# Substitutions at the interface of a minibinder and the Protocadherin-1 cadherin domain

The surface covered on this cadherin domain of human Protocadherin-1 comprises an exposed strand edge, the loop leading into it, and the face of a neighbouring sheet. The starting design, an 82-residue minibinder, pairs its N-terminal strand with that edge and sets two helices against the loop and sheet.

Target sequence: ERPSYEAELSENSPIGHSVIQVKANDSDQGANAEIEYTFHQAPEVVRRLLRLDRNTGLITVQGPVDREDLSTLRFSVLAKDRGTNPKSARAQVVVTVKDMNDNAPTI

Starting binder sequence: GTITAEPPPKLDPRMEKIVKRFNKLIKKYKKKDKKLANKIRQILVDMSNNYYEAKYKKKESKILELKIMKFGERNLKIFEKQ

Computed backbone of the complex, before any changes:
């Protein structure tokens, strides 16, 4: 069973906006080992719109978010431990694209 | 091993303003000079990632955060004059 996490992203979210932070929890207890985060089974649209930092696990917006036909972004994150005890873990992420910014015409 | 999720760290208000100014420039040049707009976008993406790495990975992150924000402001001055 893989954990699944949800996040929300507004239509028109600015480039550089932070969406969600993933973190692997079980392998690095002060060793110099590092966790590498990568997309797993991420569609092209996800890879185009979102960036996953391989070192921090932070997911940020890197392309224009348009809700026209896109209401969800689904992908997995793989975390690999590069230490003396290599392990891997996977999680699903579901990002819902909201159009609520269009309901606030500026007040 | 497991993966958990948490909210991203809060942006410093100065960094938040810098990000907004970069996005305004990207919008400004989107139709006028697509190549320049894309260059500005790339700078913003790289700068934002470096900022978050400083917050998560460096013990002296405040110094690095300030340097990154100053870098952003220098680039903004250059591009805003065009």
């Amino acid at each position: 069973e893989r954990p699944s996490y949800e996040a929300e992203l507004s239509e028109n979210s600015p480039i550089g906006h932070s969406v969600i932070q993933v973190k692997a929890n079980d392998s690095d207890q002060g060793a110099n080992a590092e966790i590498e985060y990568t997309f797993h089974q991420a569609p092209e649209v996800v890879r185009r719109l979102l960036r996953l930092d391989r070192n921090t696990g932070l997911i940020t917006v890197q392309g224009p978010v348009d809700r026209e036909d896109l209401s969800t972004l689904r992908f997995s994150v793989l975390a690999k431990d590069r230490g003396t005890n290599p392990k891997s873990a996977r999680a699903q992420v579901v990002v819902t694209v909201k159009d609520m910014n269009d309901n606030a015409p500026t007040i | 091993g497991t993966i958990t999720a948490e909210p991203p760290p809060k942006l410093d208000p100065r960094m938040e303003k810098i990000v907004k100014r970069f996005n305004k420039l990207i919008k400004k040049y989107k139709k006028k000079d697509k190549k320049l707009a894309n260059k500005i976008r790339q700078i913003l993406v790289d700068m934002s990632n470096n900022y978050y790495e400083a917050k998560y990975k460096k013990k002296e992150s405040k110094i690095l955060e300030l340097k990154i924000m100053k870098f952003g402001e220098r680039n903004l001055k250059i591009f805003e004059k065009q």

All structures and outcomes described here are model predictions, and none comes from experiment. Each mutant is compared with the template, the best design up to that point. Substitutions always refer to the binder, and target residues are identified as such.

## The binder's strand, loop and second helix

The P8E mutant is predicted to bind more loosely than the template. Binder P8, in the loop after the N-terminal strand, rests against target S18. With glutamate the model finds no reliable arrangement of the complex, so there are no new contacts to compare. The rigid proline ring may help hold this loop in shape.

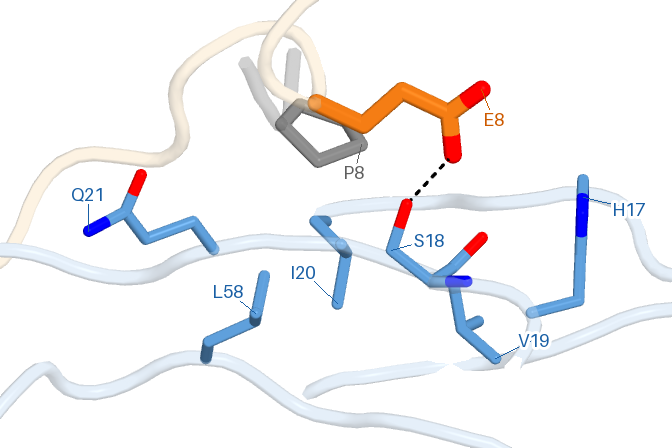
P8E near target S18, V19 and I20, with the old side chain in gray, the new one in orange and target residues in blue. Each close-up shows one of several predicted models, with close polar atoms joined by dashes; only those that persist from model to model count as bonds in the text.

On this prediction, G1S+E53L would make binding much stronger. At the N-terminus, S1 lies against target D26, to which glycine made a backbone hydrogen bond. In helix 2, E53 hydrogen-bonded to target N55 but sat close to the like charge of target D53, whereas L53 is neutral and meets target T56. Relief of that repulsion is a plausible explanation, although the substitutions are not tested separately. Binder E16 also gains a hydrogen bond to target H17, and binder N49 loses one to target R51. This mutant becomes the template.

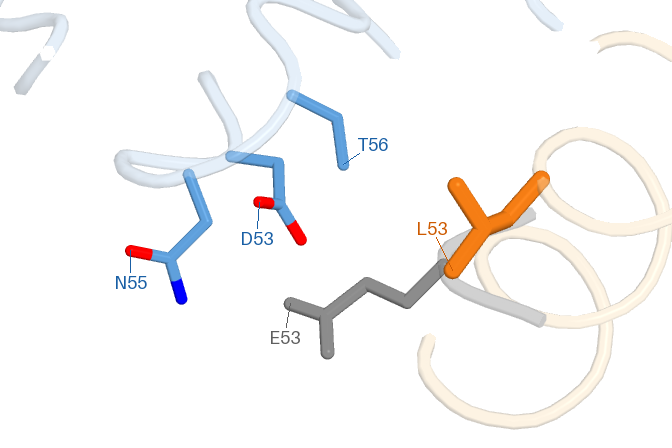
E53L beside target D53, N55 and T56.

If the binder undergoes P8Y+R41M, its complex with the target is expected to form far less readily. In the template, binder P8 touches target S18 and V19, and R41 of helix 2 lies against target I15. The mutant cannot be placed with confidence. Losing the proline again fits a role in shaping the loop, but R41M may also contribute.

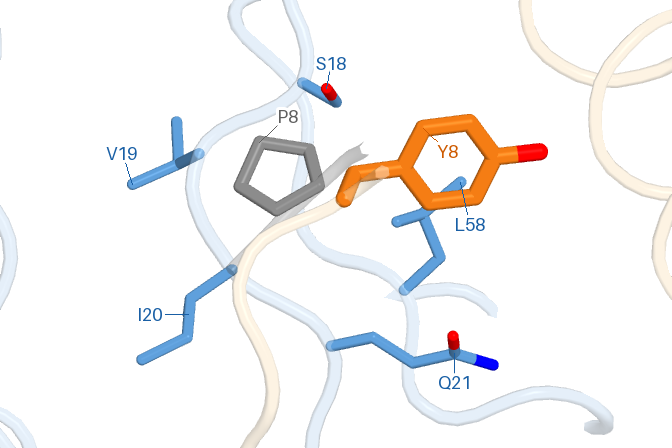
P8Y with target S18, V19, I20, Q21 and L58.

The sequence containing T2N+E6F is predicted to bind about as tightly as the template, which is retained. Both strand positions keep their backbone pairing, with target N25 and Q21 respectively. N2 adds a hydrogen bond to target N25 and F6 lies across target Q21 and K23, while some packing is lost elsewhere. These positions seem to contribute mainly through their main chain.

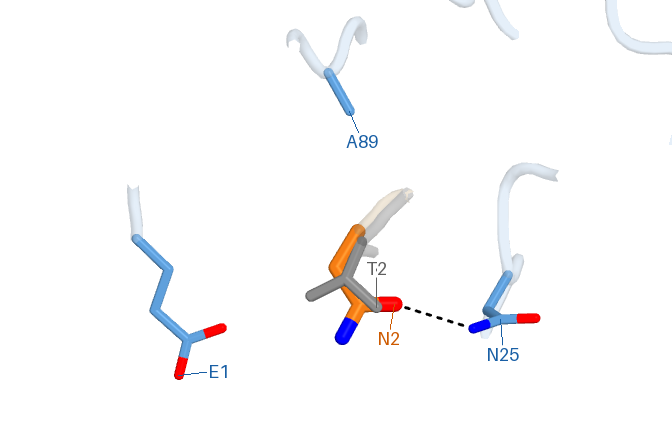
T2N with target E1, N25 and A89.

A5R+L44A is predicted to underperform the template by a wide margin. Binder A5 sits in the strand against target Y5 and I20, and L44 of helix 2 covers target I15. No dependable model of the mutant complex emerges. A long, charged arginine probably suits the first site poorly, and alanine offers less nonpolar surface at the second; either could be responsible.

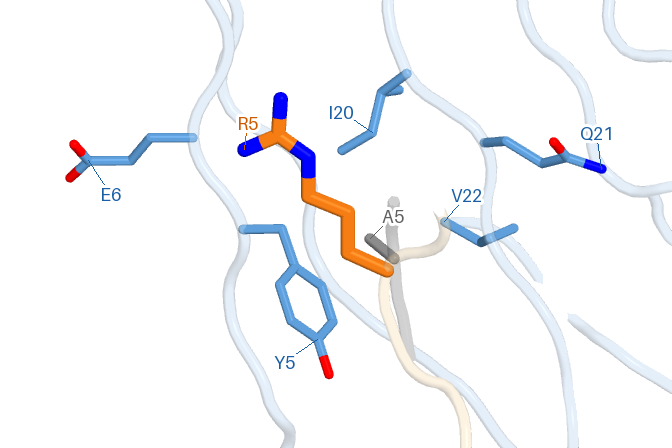
A5R among target Y5, I20 and V22.

## Helix 2 and the loop facing target H17

Taken as a pair, D46G+Y52W appears in the model to disfavor binding. Glycine removes the salt bridge between binder D46 and target R51 and may also loosen helix 2. Tryptophan still packs against target S18 and L58, but hydrogen-bonds to the backbone of target G16, where tyrosine used that of S18. The cost cannot be divided between the two substitutions.

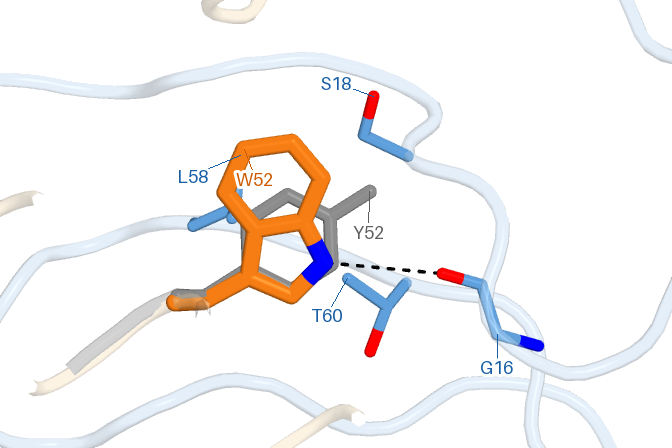
Y52W with target G16, S18, L58 and T60, the old binder superimposed on the new pose.

The N49M mutant is predicted to bind more tightly than the template. Asparagine at this helix 2 position touches target L58 and hydrogen-bonds to target T60. Methionine gives up that bond but spreads across target R51, D53, L58 and T60, suggesting that a flexible, nonpolar side chain fits this face better. The binder's loop also makes new contacts, P8 with target I20 and the P9 backbone with target S18. N49M is carried into the template.

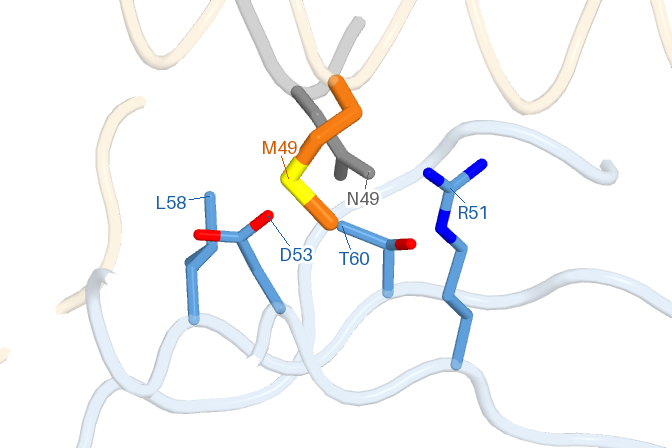
N49M against target R51, D53, L58 and T60.

On this prediction, L53R would make binding weaker. Arginine replaces the leucine's contact with target T56 by a salt bridge to target D53. Meanwhile, binder M49 leaves target T60, and the recently gained P8 and P9 contacts disappear. An exposed ion pair may be worth less than the packing it displaces, which would fit leucine's being preferred to side chains of either charge.

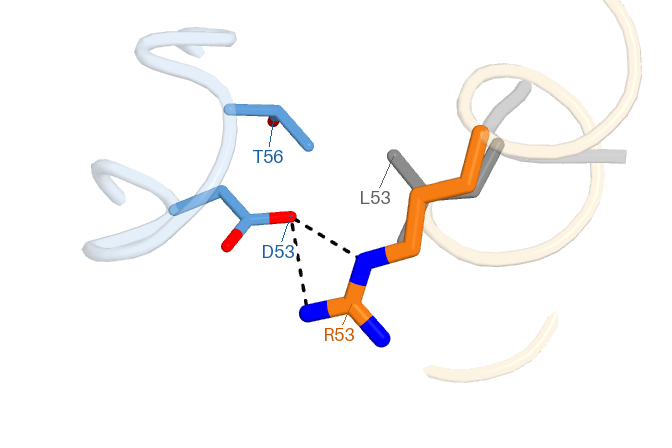
L53R beside target D53 and T56.

If the binder undergoes L11I, the complex is expected to form much less readily. Binder L11, in the loop before helix 1, only grazes target H17, and isoleucine makes no persistent contact. So small a local change does not explain the outcome. The P8 and P9 contacts and the hydrogen bond from binder E16 to target H17 are also lost, so branching close to the backbone may disturb the loop.

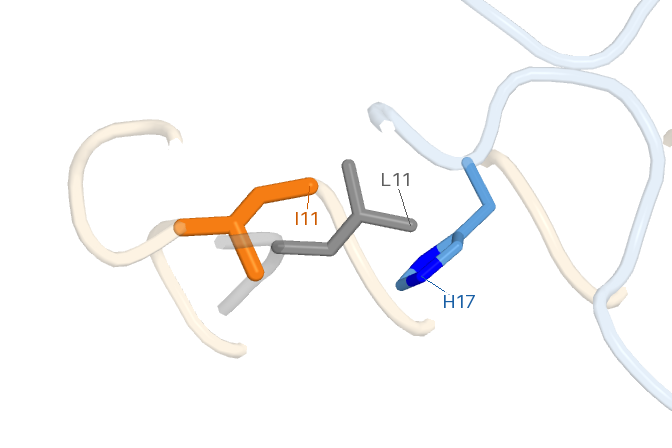
L11I near target H17.

The sequence containing I26Q+Y52F is predicted to bind far more loosely, and its position on the target is uncertain. Binder I26 in helix 1 has only marginal contact with target I15. Binder Y52 lies against target H17, S18, L58 and T60 and hydrogen-bonds to the backbone of target G16 and S18. Phenylalanine lacks the hydroxyl for such bonds, but a polar residue at position 26 could also upset the binder's own packing.

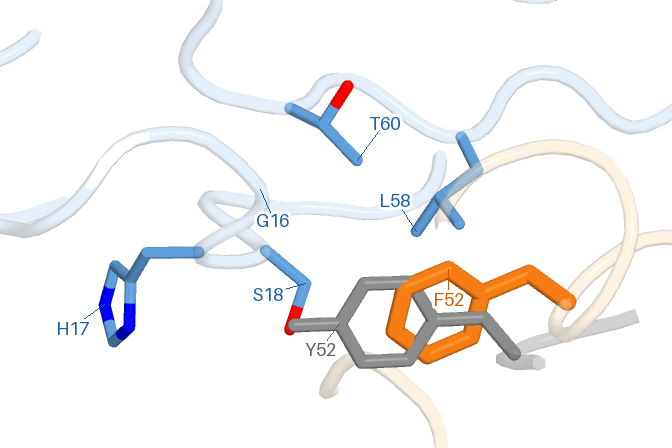
Y52F with target G16, H17, S18, L58 and T60.

## Contacts from both helices and the strand

K20N+Y56L is predicted to outperform the template. In helix 1, K20 has no lasting target contact, and asparagine just reaches target P14. In helix 2, Y56 hydrogen-bonds to target Q21, whereas leucine packs against both target Q21 and T56. The compact nonpolar side chain may fit better between them, although K20N could share the credit. Both substitutions enter the template.

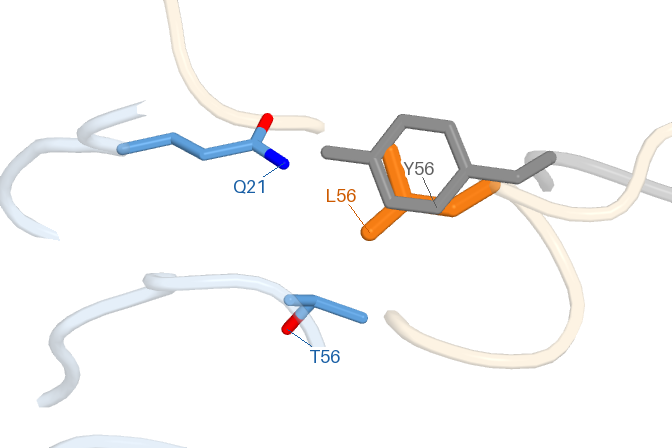
Y56L with target Q21 and T56.

Taken on its own, V19W appears in the model to strongly disfavor binding. Binder V19 in helix 1 lightly touches target P14, I15 and H17, and tryptophan presses against target G16 and H17. Despite new polar contacts elsewhere, binder P8 loses target I20, and P9 loses target S18 and L58. The large ring may shift the binder enough to unseat its loop.

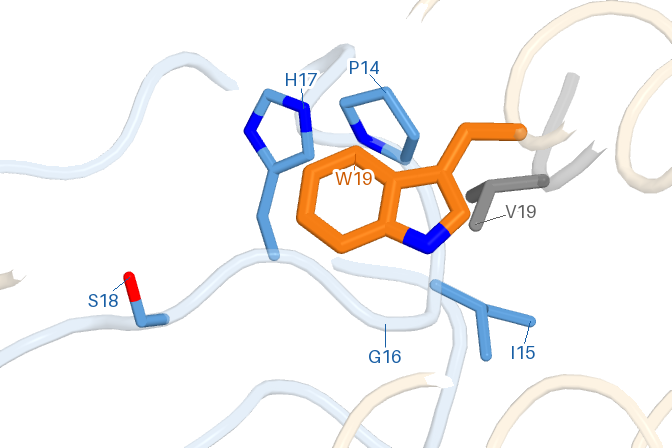
V19W against the target loop from P14 to S18.

The A5L+S48N mutant is expected to bind much more loosely than the template. Binder L5 keeps alanine's contacts with target Y5 and I20 and extends to target V22 and V93. In helix 2, N48 keeps serine's contact with target G16 and adds a hydrogen bond to its backbone. However, binder I3 loses target V22, and the P8 and P9 contacts with target I20 and S18 go. Added bulk at either site may push neighbouring residues away.

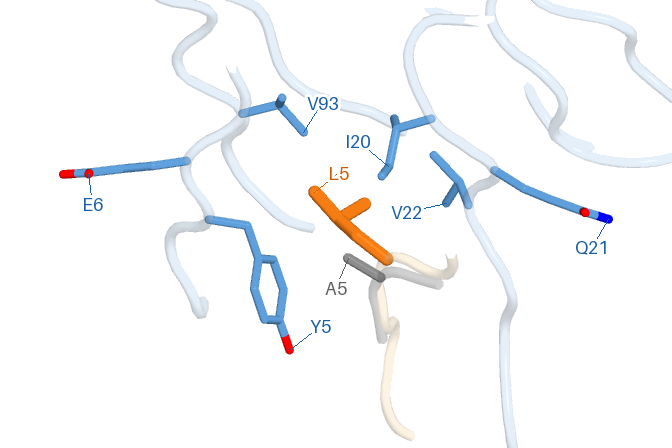
A5L among target Y5, I20, V22 and V93.

On this prediction, N20K+N23L would make binding much weaker, with no trustworthy placement of the binder. Binder N20 only brushes target P14, whereas N23 packs against target P14 and I15 and hydrogen-bonds to the I15 backbone, which a leucine side chain cannot do. Earlier templates accommodate K20, so N23L is the likelier cause, though it is not tested alone.

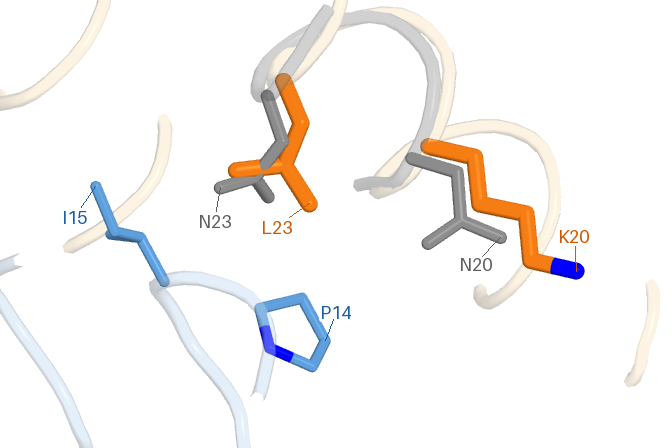
N20K+N23L beside target P14 and I15.

## The strand edge and the rim of the interface

If the binder undergoes I3V, the complex is expected to form about as readily, and the template stays unchanged. Valine preserves the backbone hydrogen bond to target Y5 and the packing against target A24, A89, R90 and A91, but no longer reaches target V22 and A79. This pocket seems to accept either branched, nonpolar side chain.

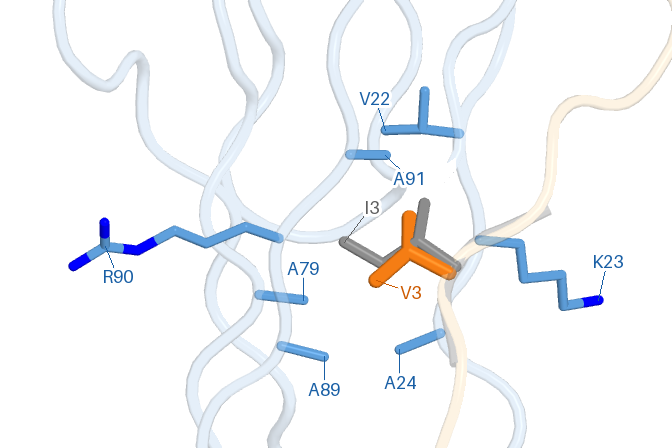
I3V among target V22, A24, A79, A89, R90 and A91.

The sequence containing E16A is predicted to bind with essentially unchanged tightness, and it is not carried forward. Alanine removes the hydrogen bond from this helix 1 position to target H17 and makes no stable contact in its place. The bond probably contributes little, perhaps because water can satisfy both partners.

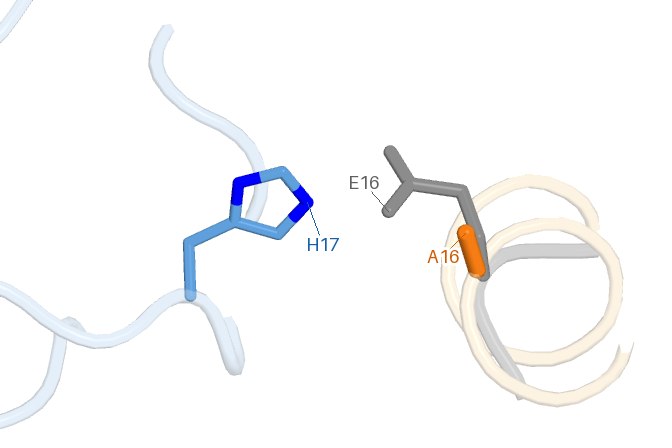
E16A near target H17.

S48A+L56Y is predicted to fall well short of the template. Binder A48 still touches target G16, as serine does. The restored Y56 hydrogen-bonds to and packs against target Q21 but lacks leucine's contact with target T56. Binder E6, P8 and P9 also lose contacts. The direction agrees with the earlier gain from K20N+Y56L, but loss of the serine hydroxyl may add to the penalty.

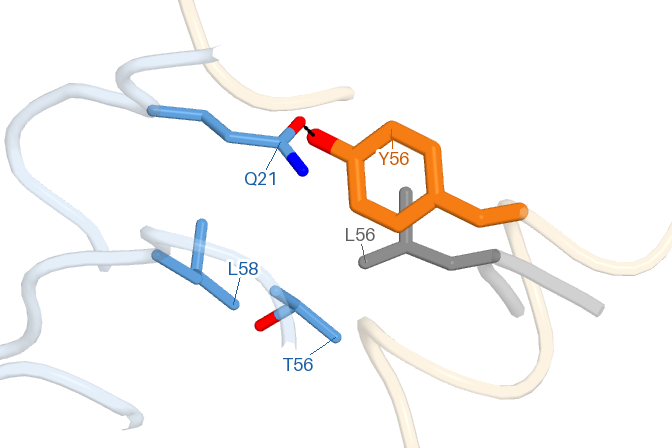
L56Y with target Q21, T56 and L58.

Taken together, L11Y+L56N appears in the model to strongly disfavor binding. Where binder L11 only skims target H17, tyrosine packs against it and hydrogen-bonds to the backbone of target G16. N56 keeps neither of leucine's contacts with target Q21 and T56, and binder P8 and P9 again lose contacts. Disturbance of the loop, lost packing at position 56, or both could account for the result.

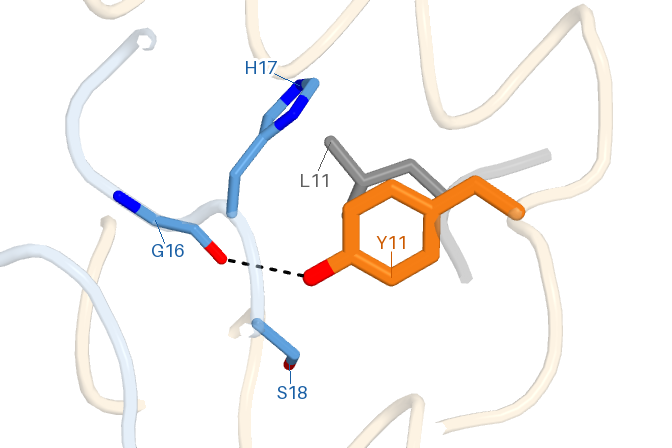
L11Y beside target G16, H17 and S18.

The E6S mutant is on par with the template in predicted binding and is not adopted. Serine maintains backbone pairing with target Q21 but loses glutamate's contact with target K23, and binder L53 no longer touches target D53. As with phenylalanine at position 6, the side chain seems to matter little while the strand remains paired.

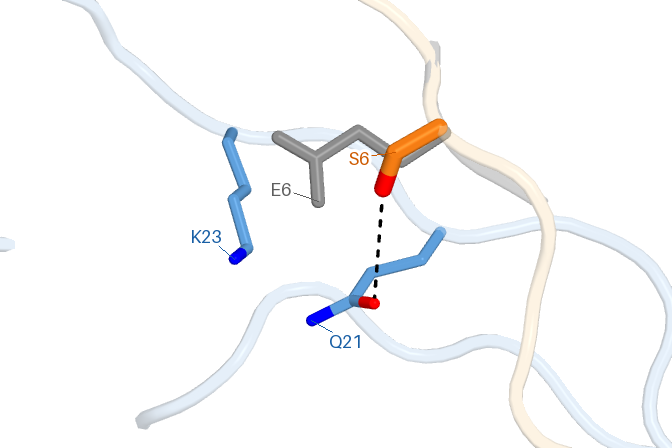
E6S beside target Q21 and K23.

## The assembled interface

The best design carries G1S+K20N+N49M+E53L+Y56L. Its interface is modelled with confidence, and its predicted binding is far better than that of the starting design.

Final binder sequence: STITAEPPPKLDPRMEKIVNRFNKLIKKYKKKDKKLANKIRQILVDMSMNYYLAKLKKKESKILELKIMKFGERNLKIFEKQ

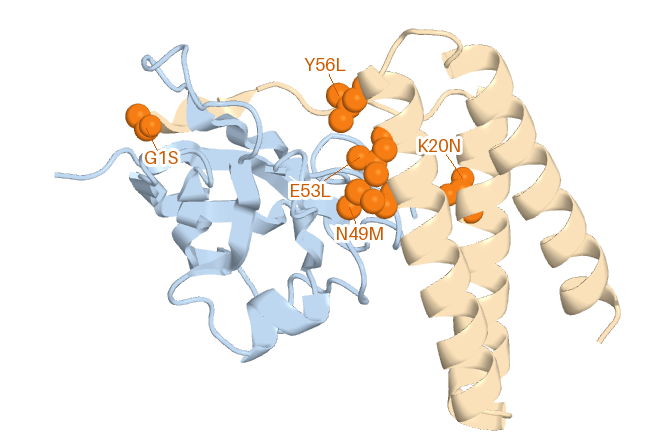
The final complex, with the target in pale blue, the binder in pale orange and side chains that differ from the start as orange spheres.

The predictions favor a binder whose positions 2, 4 and 6 pair through their backbone with target N25, K23 and Q21, with latitude in the side chains at 2 and 6. Position 3 suits isoleucine or valine. Position 5 is best left as alanine, although larger residues are tested only alongside other substitutions.

On helix 2, the predictions favor nonpolar side chains of moderate size: M49 across target R51, D53, L58 and T60, L53 beside target D53 and T56, and L56 against target Q21 and T56. Charge of either sign at position 53 is best avoided. Paired substitutions give less direct support for keeping binder N23 and Y52 as hydrogen-bond partners for the target loop backbone, S48 against target G16, R41 and L44 against target I15, and D46 opposite target R51.

Finally, the predictions favor retaining binder P8 and L11 and avoiding a bulky ring at binder position 19. Several mutants predicted to be weaker gain a local contact while losing those of binder P8 and P9 with target I20 and S18, so an added contact is expected to help only if the rest of the interface stays in place.